# Fitting a Minibinder to the Strands of a UPF0345 Protein

A single phenylalanine was the only aromatic residue in a binding site made largely of serines and aliphatic side chains. The site belonged to the target, a conserved UPF0345 family protein from Gammaproteobacteria, and its partner was a 94-residue minibinder. All structures and binding outcomes described here were predicted by computation, and none was measured.

Target sequence: MKSIGFSSSSTGRASVGVMVEGEYTFSTAEPEEMTVISGALNVLLPDATDWQVYEAGSVFNVPGHSEFHLQVAEPTSYLCRYL

Starting binder: GNENELEEFTFTTYDKKGREIKVTVTVRKKEFRSNPKARKKVWREVSDKMIKELRKRGKISDAEIRILRLAIAIAVLLLAGLSILLAEAFLANN

Co-folded model of the target and the binder:
């Protein structure tokens, strides 16, 4: 998995990540808005009881100061905006 | 007037030990948003600098380099104001 953070004076902070098949655990400081660009993410959000699949074009939010879990079955890319 | 406003972009990645690599570029805002060649130049500059630094810090595979170049390309397109859908279509052709 590789990610690129980016920012400019006219845009907020964001990251793009590209993930290969596998399982991942991410933690948050700030609240985040996640957008799936290509592929799909199977996501277990904080306090969720069930995994939910998000396909390309989908958006989901993660609370700050949390952990969430990802399962990736195919190459997947995402945009993360820090809120 | 014929003023080209400058904008500074900061790109950040991390090596395998979690150490930060930061590349800053300055662009002419109007040209960057309207000219694909200007965007490709930024993409190439950021990619080359990050790959050079990552190679200095350790081994990096061809697959990791391809993934990094892809992520930088998406970031460049998003900074230009292109939609996520258009960025996805661009990547499918490259």

The binder's first strand paired with the target backbone at G5 and S7, while its third helix lay across target K2, I4, F6, V16 and V18. Each variant carried one swap in the binder and was compared with the parent, the best design up to that point.

## The helices facing target K2 and I4

The first swap was E to Q at position 64, where a glutamate of the third helix rested against target K2. According to the prediction, the variant bound about as well as the parent, which was retained. Q64 still met K2, although binder L68 lost contact with target I4. A negative charge beside this lysine apparently mattered little.

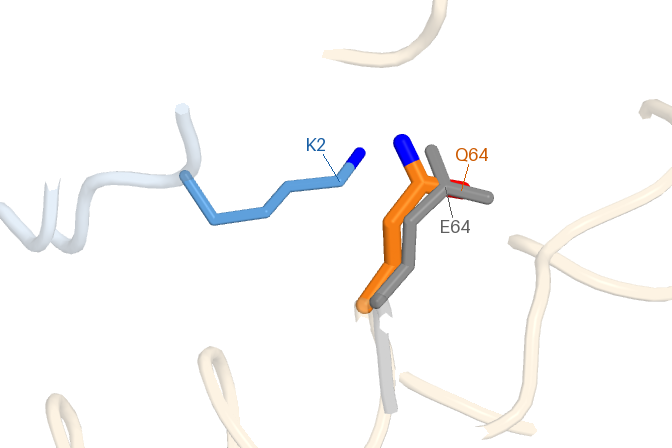
E to Q at position 64, with the old side chain in gray, the new one in orange and target K2 in blue. Throughout, dashed lines are the polar contacts of just the one model drawn; the text follows the consensus of the predictions, so the two can differ.

In the second helix, M to R at position 50 replaced a methionine that lay against target I4. The computed verdict was a loss. R50 found no lasting partner on the target, binder L68 left I4, and binder E7 and T13 lost hydrogen bonds to the target backbone. A charged group probably suited this nonpolar spot poorly and disturbed the neighboring contacts.

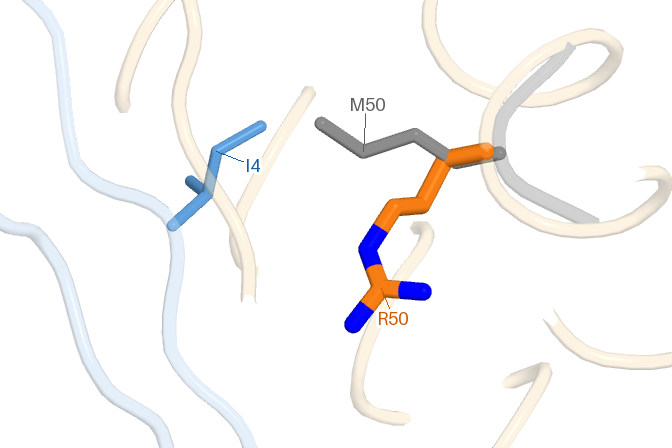
M to R at position 50, beside target I4.

L to G at position 68 removed another side chain touching target I4. When this swap was modeled, the complex was essentially unaffected, and the parent stayed. The glycine only grazed I4, and binder M50 lost its contact there as well. Binder A71 and I72, which also covered I4, may have made the leucine dispensable.

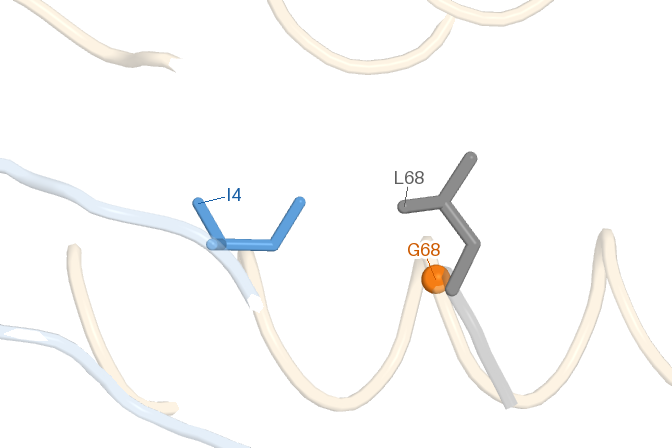
L to G at position 68, beside target I4.

## The surface around target V18 and S77

L to Y at position 70 changed a third-helix leucine that had no consistent contact with the target. With tyrosine, the binder was predicted to grip better, and this variant became the parent. Y70 lay against target V18 and S77 and formed a hydrogen bond with S77. Elsewhere, binder T13 reached target I4 and binder A71 reached V16, while binder E64 and E88 released target K2 and I37, respectively. The larger side chain seemed to span a gap that leucine had left open.

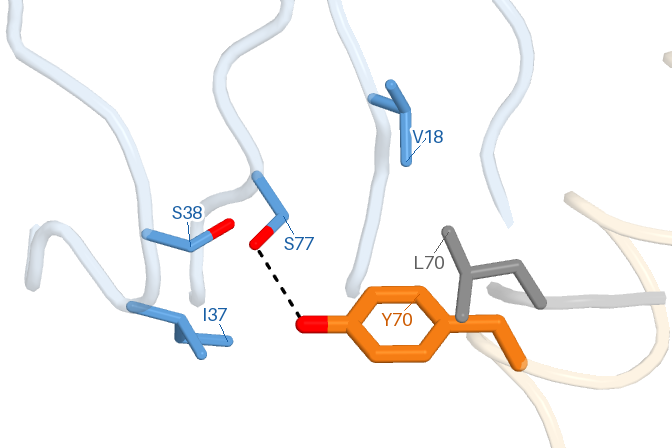
L to Y at position 70, with target V18, I37, S38 and S77.

Y to F at position 70 then removed the hydroxyl that bonded to target S77. This swap could be called neutral for predicted binding, and Y70 was kept. Phenylalanine preserved the contacts with V18 and S77, and binder L68 gained one with target K2. The comparison suggested that the ring, more than the hydrogen bond, supplied tyrosine's advantage.

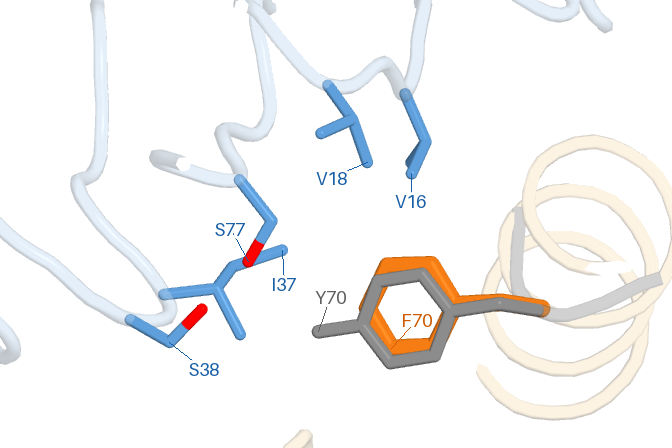
Y to F at position 70, with target V16, V18, I37, S38 and S77.

## The paired strand and the helices beside it

T to V at position 10 altered a strand residue whose backbone was hydrogen-bonded to that of target S7. The prediction placed this variant level with the parent, so it was set aside. Valine kept the bond, as might be expected of a similarly shaped residue that also favors strands.

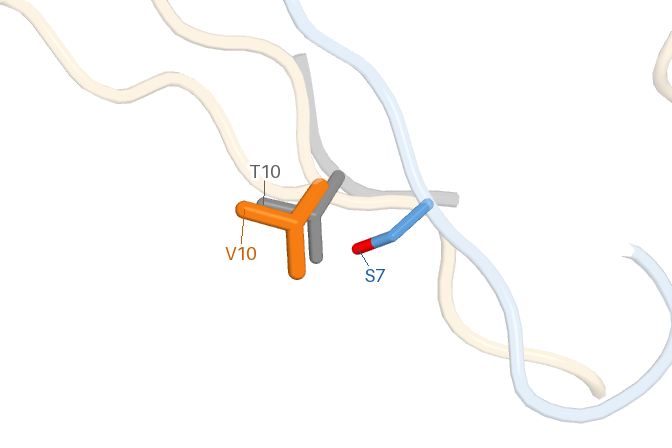
T to V at position 10, opposite target S7.

E to H at position 7 replaced a glutamate that leaned on target S8 and formed hydrogen bonds with S8 and S10, including the S10 backbone. The verdict from modeling was a loss. Histidine merely brushed target S9 and S10, and binder F11 replaced T13 against target I4. A flexible carboxylate could probably accept several bonds from this serine loop in a way that the histidine ring could not.

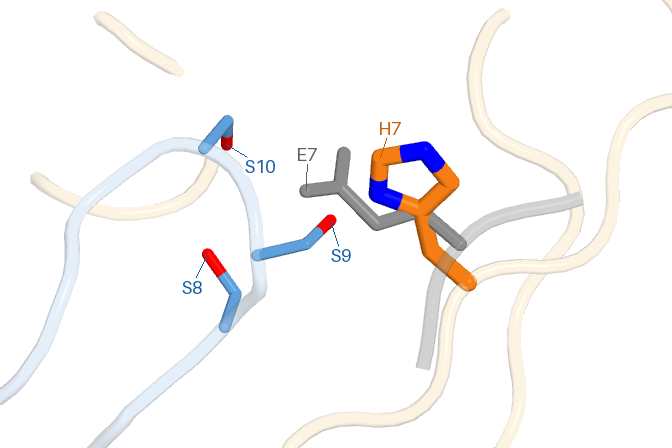
E to H at position 7, with target S8, S9 and S10.

V to I at position 76 enlarged a third-helix residue with no sustained target contact. Once modeled, the complex was about as stable as before, and the parent stood. Isoleucine did not engage the target either. Binder F11 again replaced T13 against target I4, which suggested that this exchange had not caused the loss with H7.

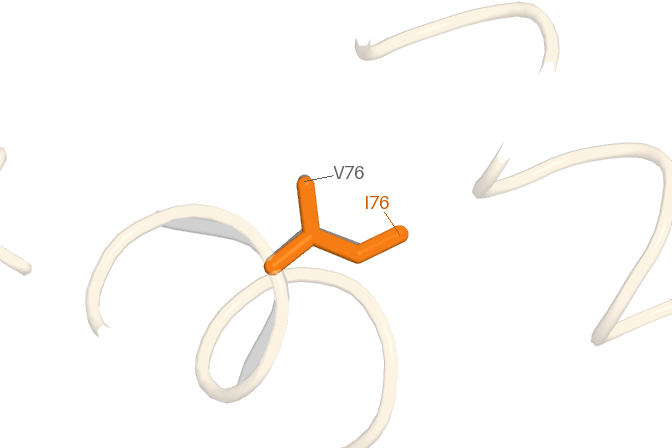
V to I at position 76, with no target residue near enough to draw.

In the second helix, L to Y at position 54 replaced a leucine that only skimmed target K2. With this swap, the expected grip was about the same, and leucine was retained. Y54 lay along K2 and hydrogen-bonded to it, and binder E88 regained target I37. The contacts did not explain why these additions brought no benefit.

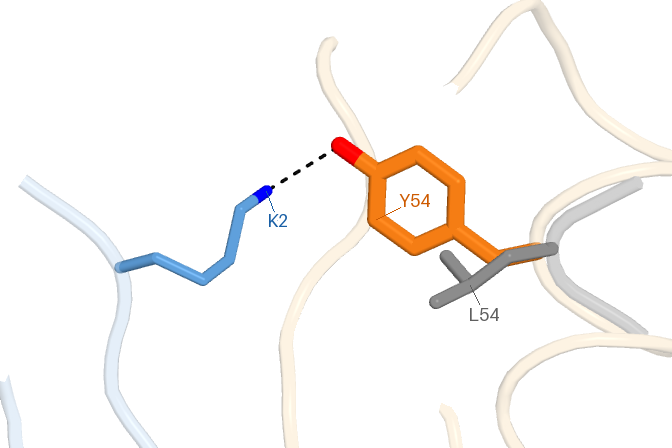
L to Y at position 54, beside target K2.

T to I at position 12 changed the residue paired, backbone to backbone, with target G5. The swap counted as neutral for modeled binding and was not carried forward. The pairing survived, presumably because it depended on main-chain atoms, as at position 10.

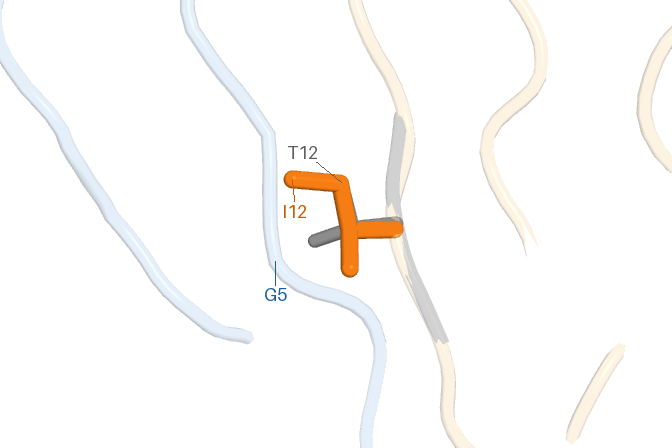
T to I at position 12, opposite target G5.

E to D at position 8 shortened a residue that shared a backbone hydrogen bond with target S9. By prediction, the variant bound much like the parent, which remained in place. D8 lost that bond and made only glancing contact with target S7, S8 and S9. Binder E7 gained a hydrogen bond to S9, perhaps in compensation.

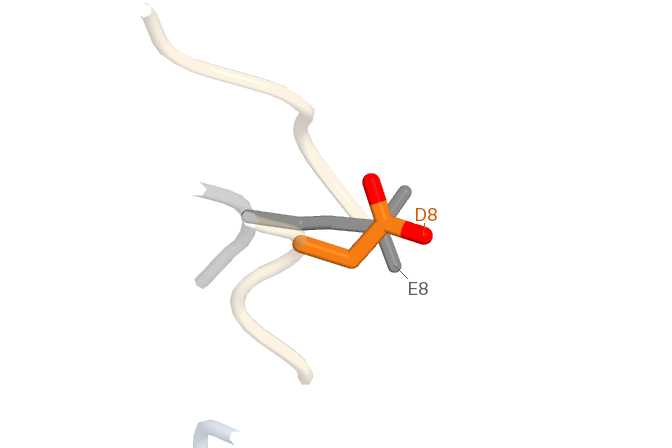
E to D at position 8, shown without target residues.

## The binder's loops and the patch from target F6 to I37

I to V at position 84 trimmed a loop residue resting on target I37. The computed verdict was neutral, and isoleucine stayed. Valine scarcely reached I37, so close contact from this side chain appeared to contribute little.

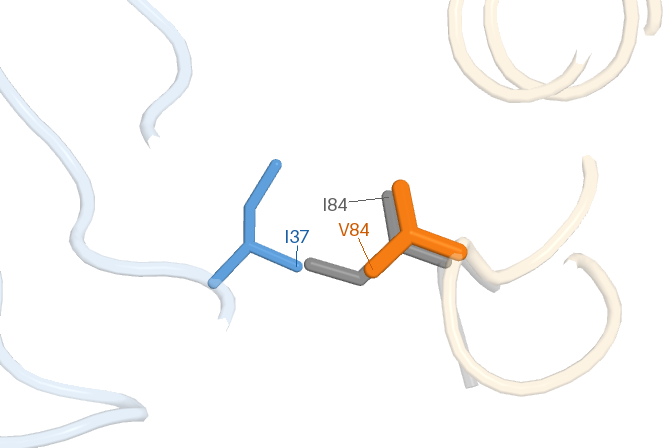
I to V at position 84, beside target I37.

N to E at position 2 added a charge near the binder's amino terminus, where asparagine had no persistent target contact. The modeled complex was neither clearly stabilized nor destabilized, and the swap was dropped. The glutamate also lacked a partner, probably because it lay outside the interface.

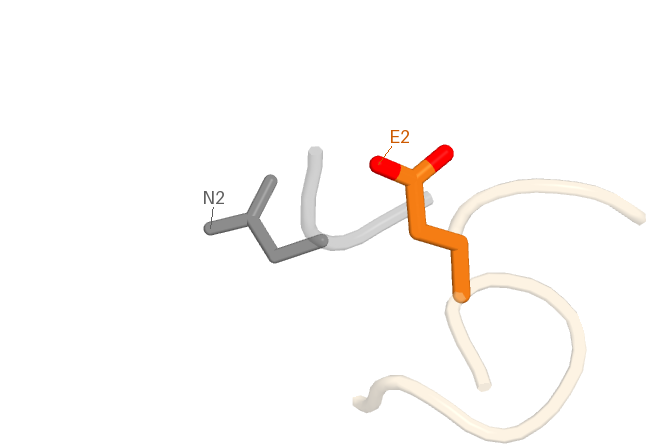
N to E at position 2, with the old binder superimposed on the new pose and no target residue near enough to draw.

L to V at position 78 shortened a third-helix side chain that sat against target F6 and target L79. With valine, the binder was expected to hold the target better, and the variant became the parent. V78 kept both partners, and binder E7 added a hydrogen bond to target S9. The smaller residue may have let the binder settle more comfortably, although the local contacts alone did not show why.

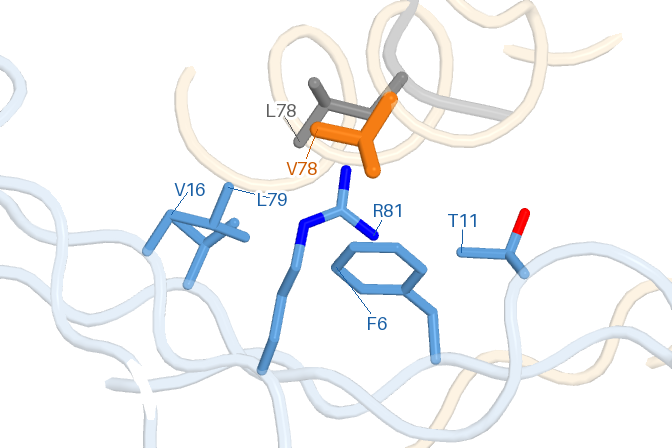
L to V at position 78, with target F6, T11, V16, L79 and R81.

I to P at position 84 again replaced the loop isoleucine lying on target I37. This swap was a winner for predicted binding and was carried forward. Proline maintained the contact, and neighboring binder L85 now met target I37 and G57. Since valine had made no difference here, smaller size was an unlikely explanation. More plausibly, proline's constrained backbone shaped the loop so that L85 faced the target.

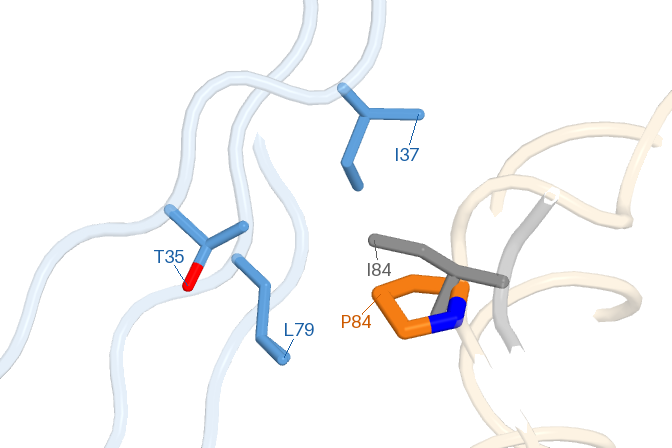
I to P at position 84, with target T35, I37 and L79.

I to V at position 74 took one carbon from a third-helix residue touching target V16 and I37. According to the prediction, binding was about unchanged, and the parent was kept. Valine reached both residues and so seemed large enough for this position.

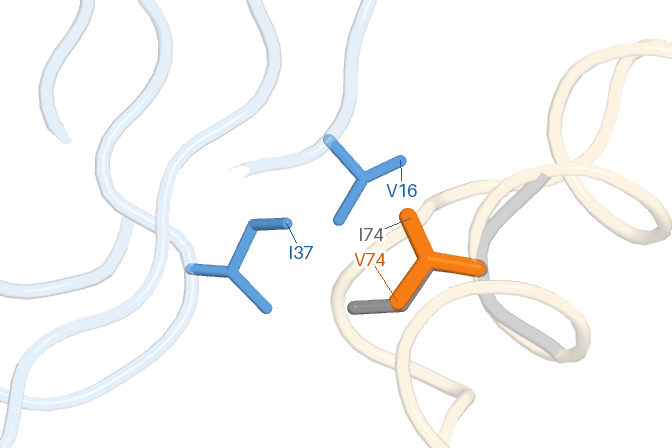
I to V at position 74, with target V16 and I37.

## The whole interface

The best design combined L to Y at position 70, L to V at position 78 and I to P at position 84. It was predicted to bind far better than the start, and its interface was modeled with confidence.

Final binder: GNENELEEFTFTTYDKKGREIKVTVTVRKKEFRSNPKARKKVWREVSDKMIKELRKRGKISDAEIRILRYAIAIAVLVLAGLSPLLAEAFLANN

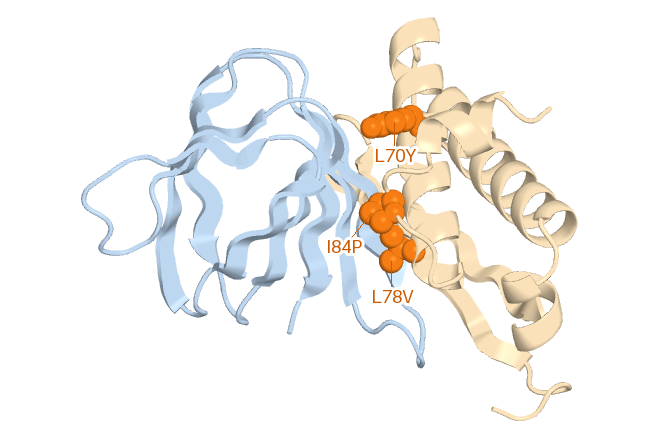
The final complex, with the target in pale blue, the binder in pale orange and the side chains that differ from the start as orange spheres.

The predictions favored a binder strand paired with target G5 and S7, with glutamate at position 7 to engage the serine loop. Binder positions 10 and 12 bonded through their backbones and accepted either threonine or a nonpolar branched residue. Beside the strand, they favored a nonpolar helix face, formed by binder positions 67, 71, 72, 74, 75, 78 and 79, over target I4, F6, V16 and V18. The preferred side chains were an aromatic ring at 70, a compact valine at 78 and a proline at 84, with binder L85 against target I37.

The swaps to avoid were histidine at 7 and arginine at 50, near target I4. Changing the charge or adding contacts around target K2 offered no predicted advantage.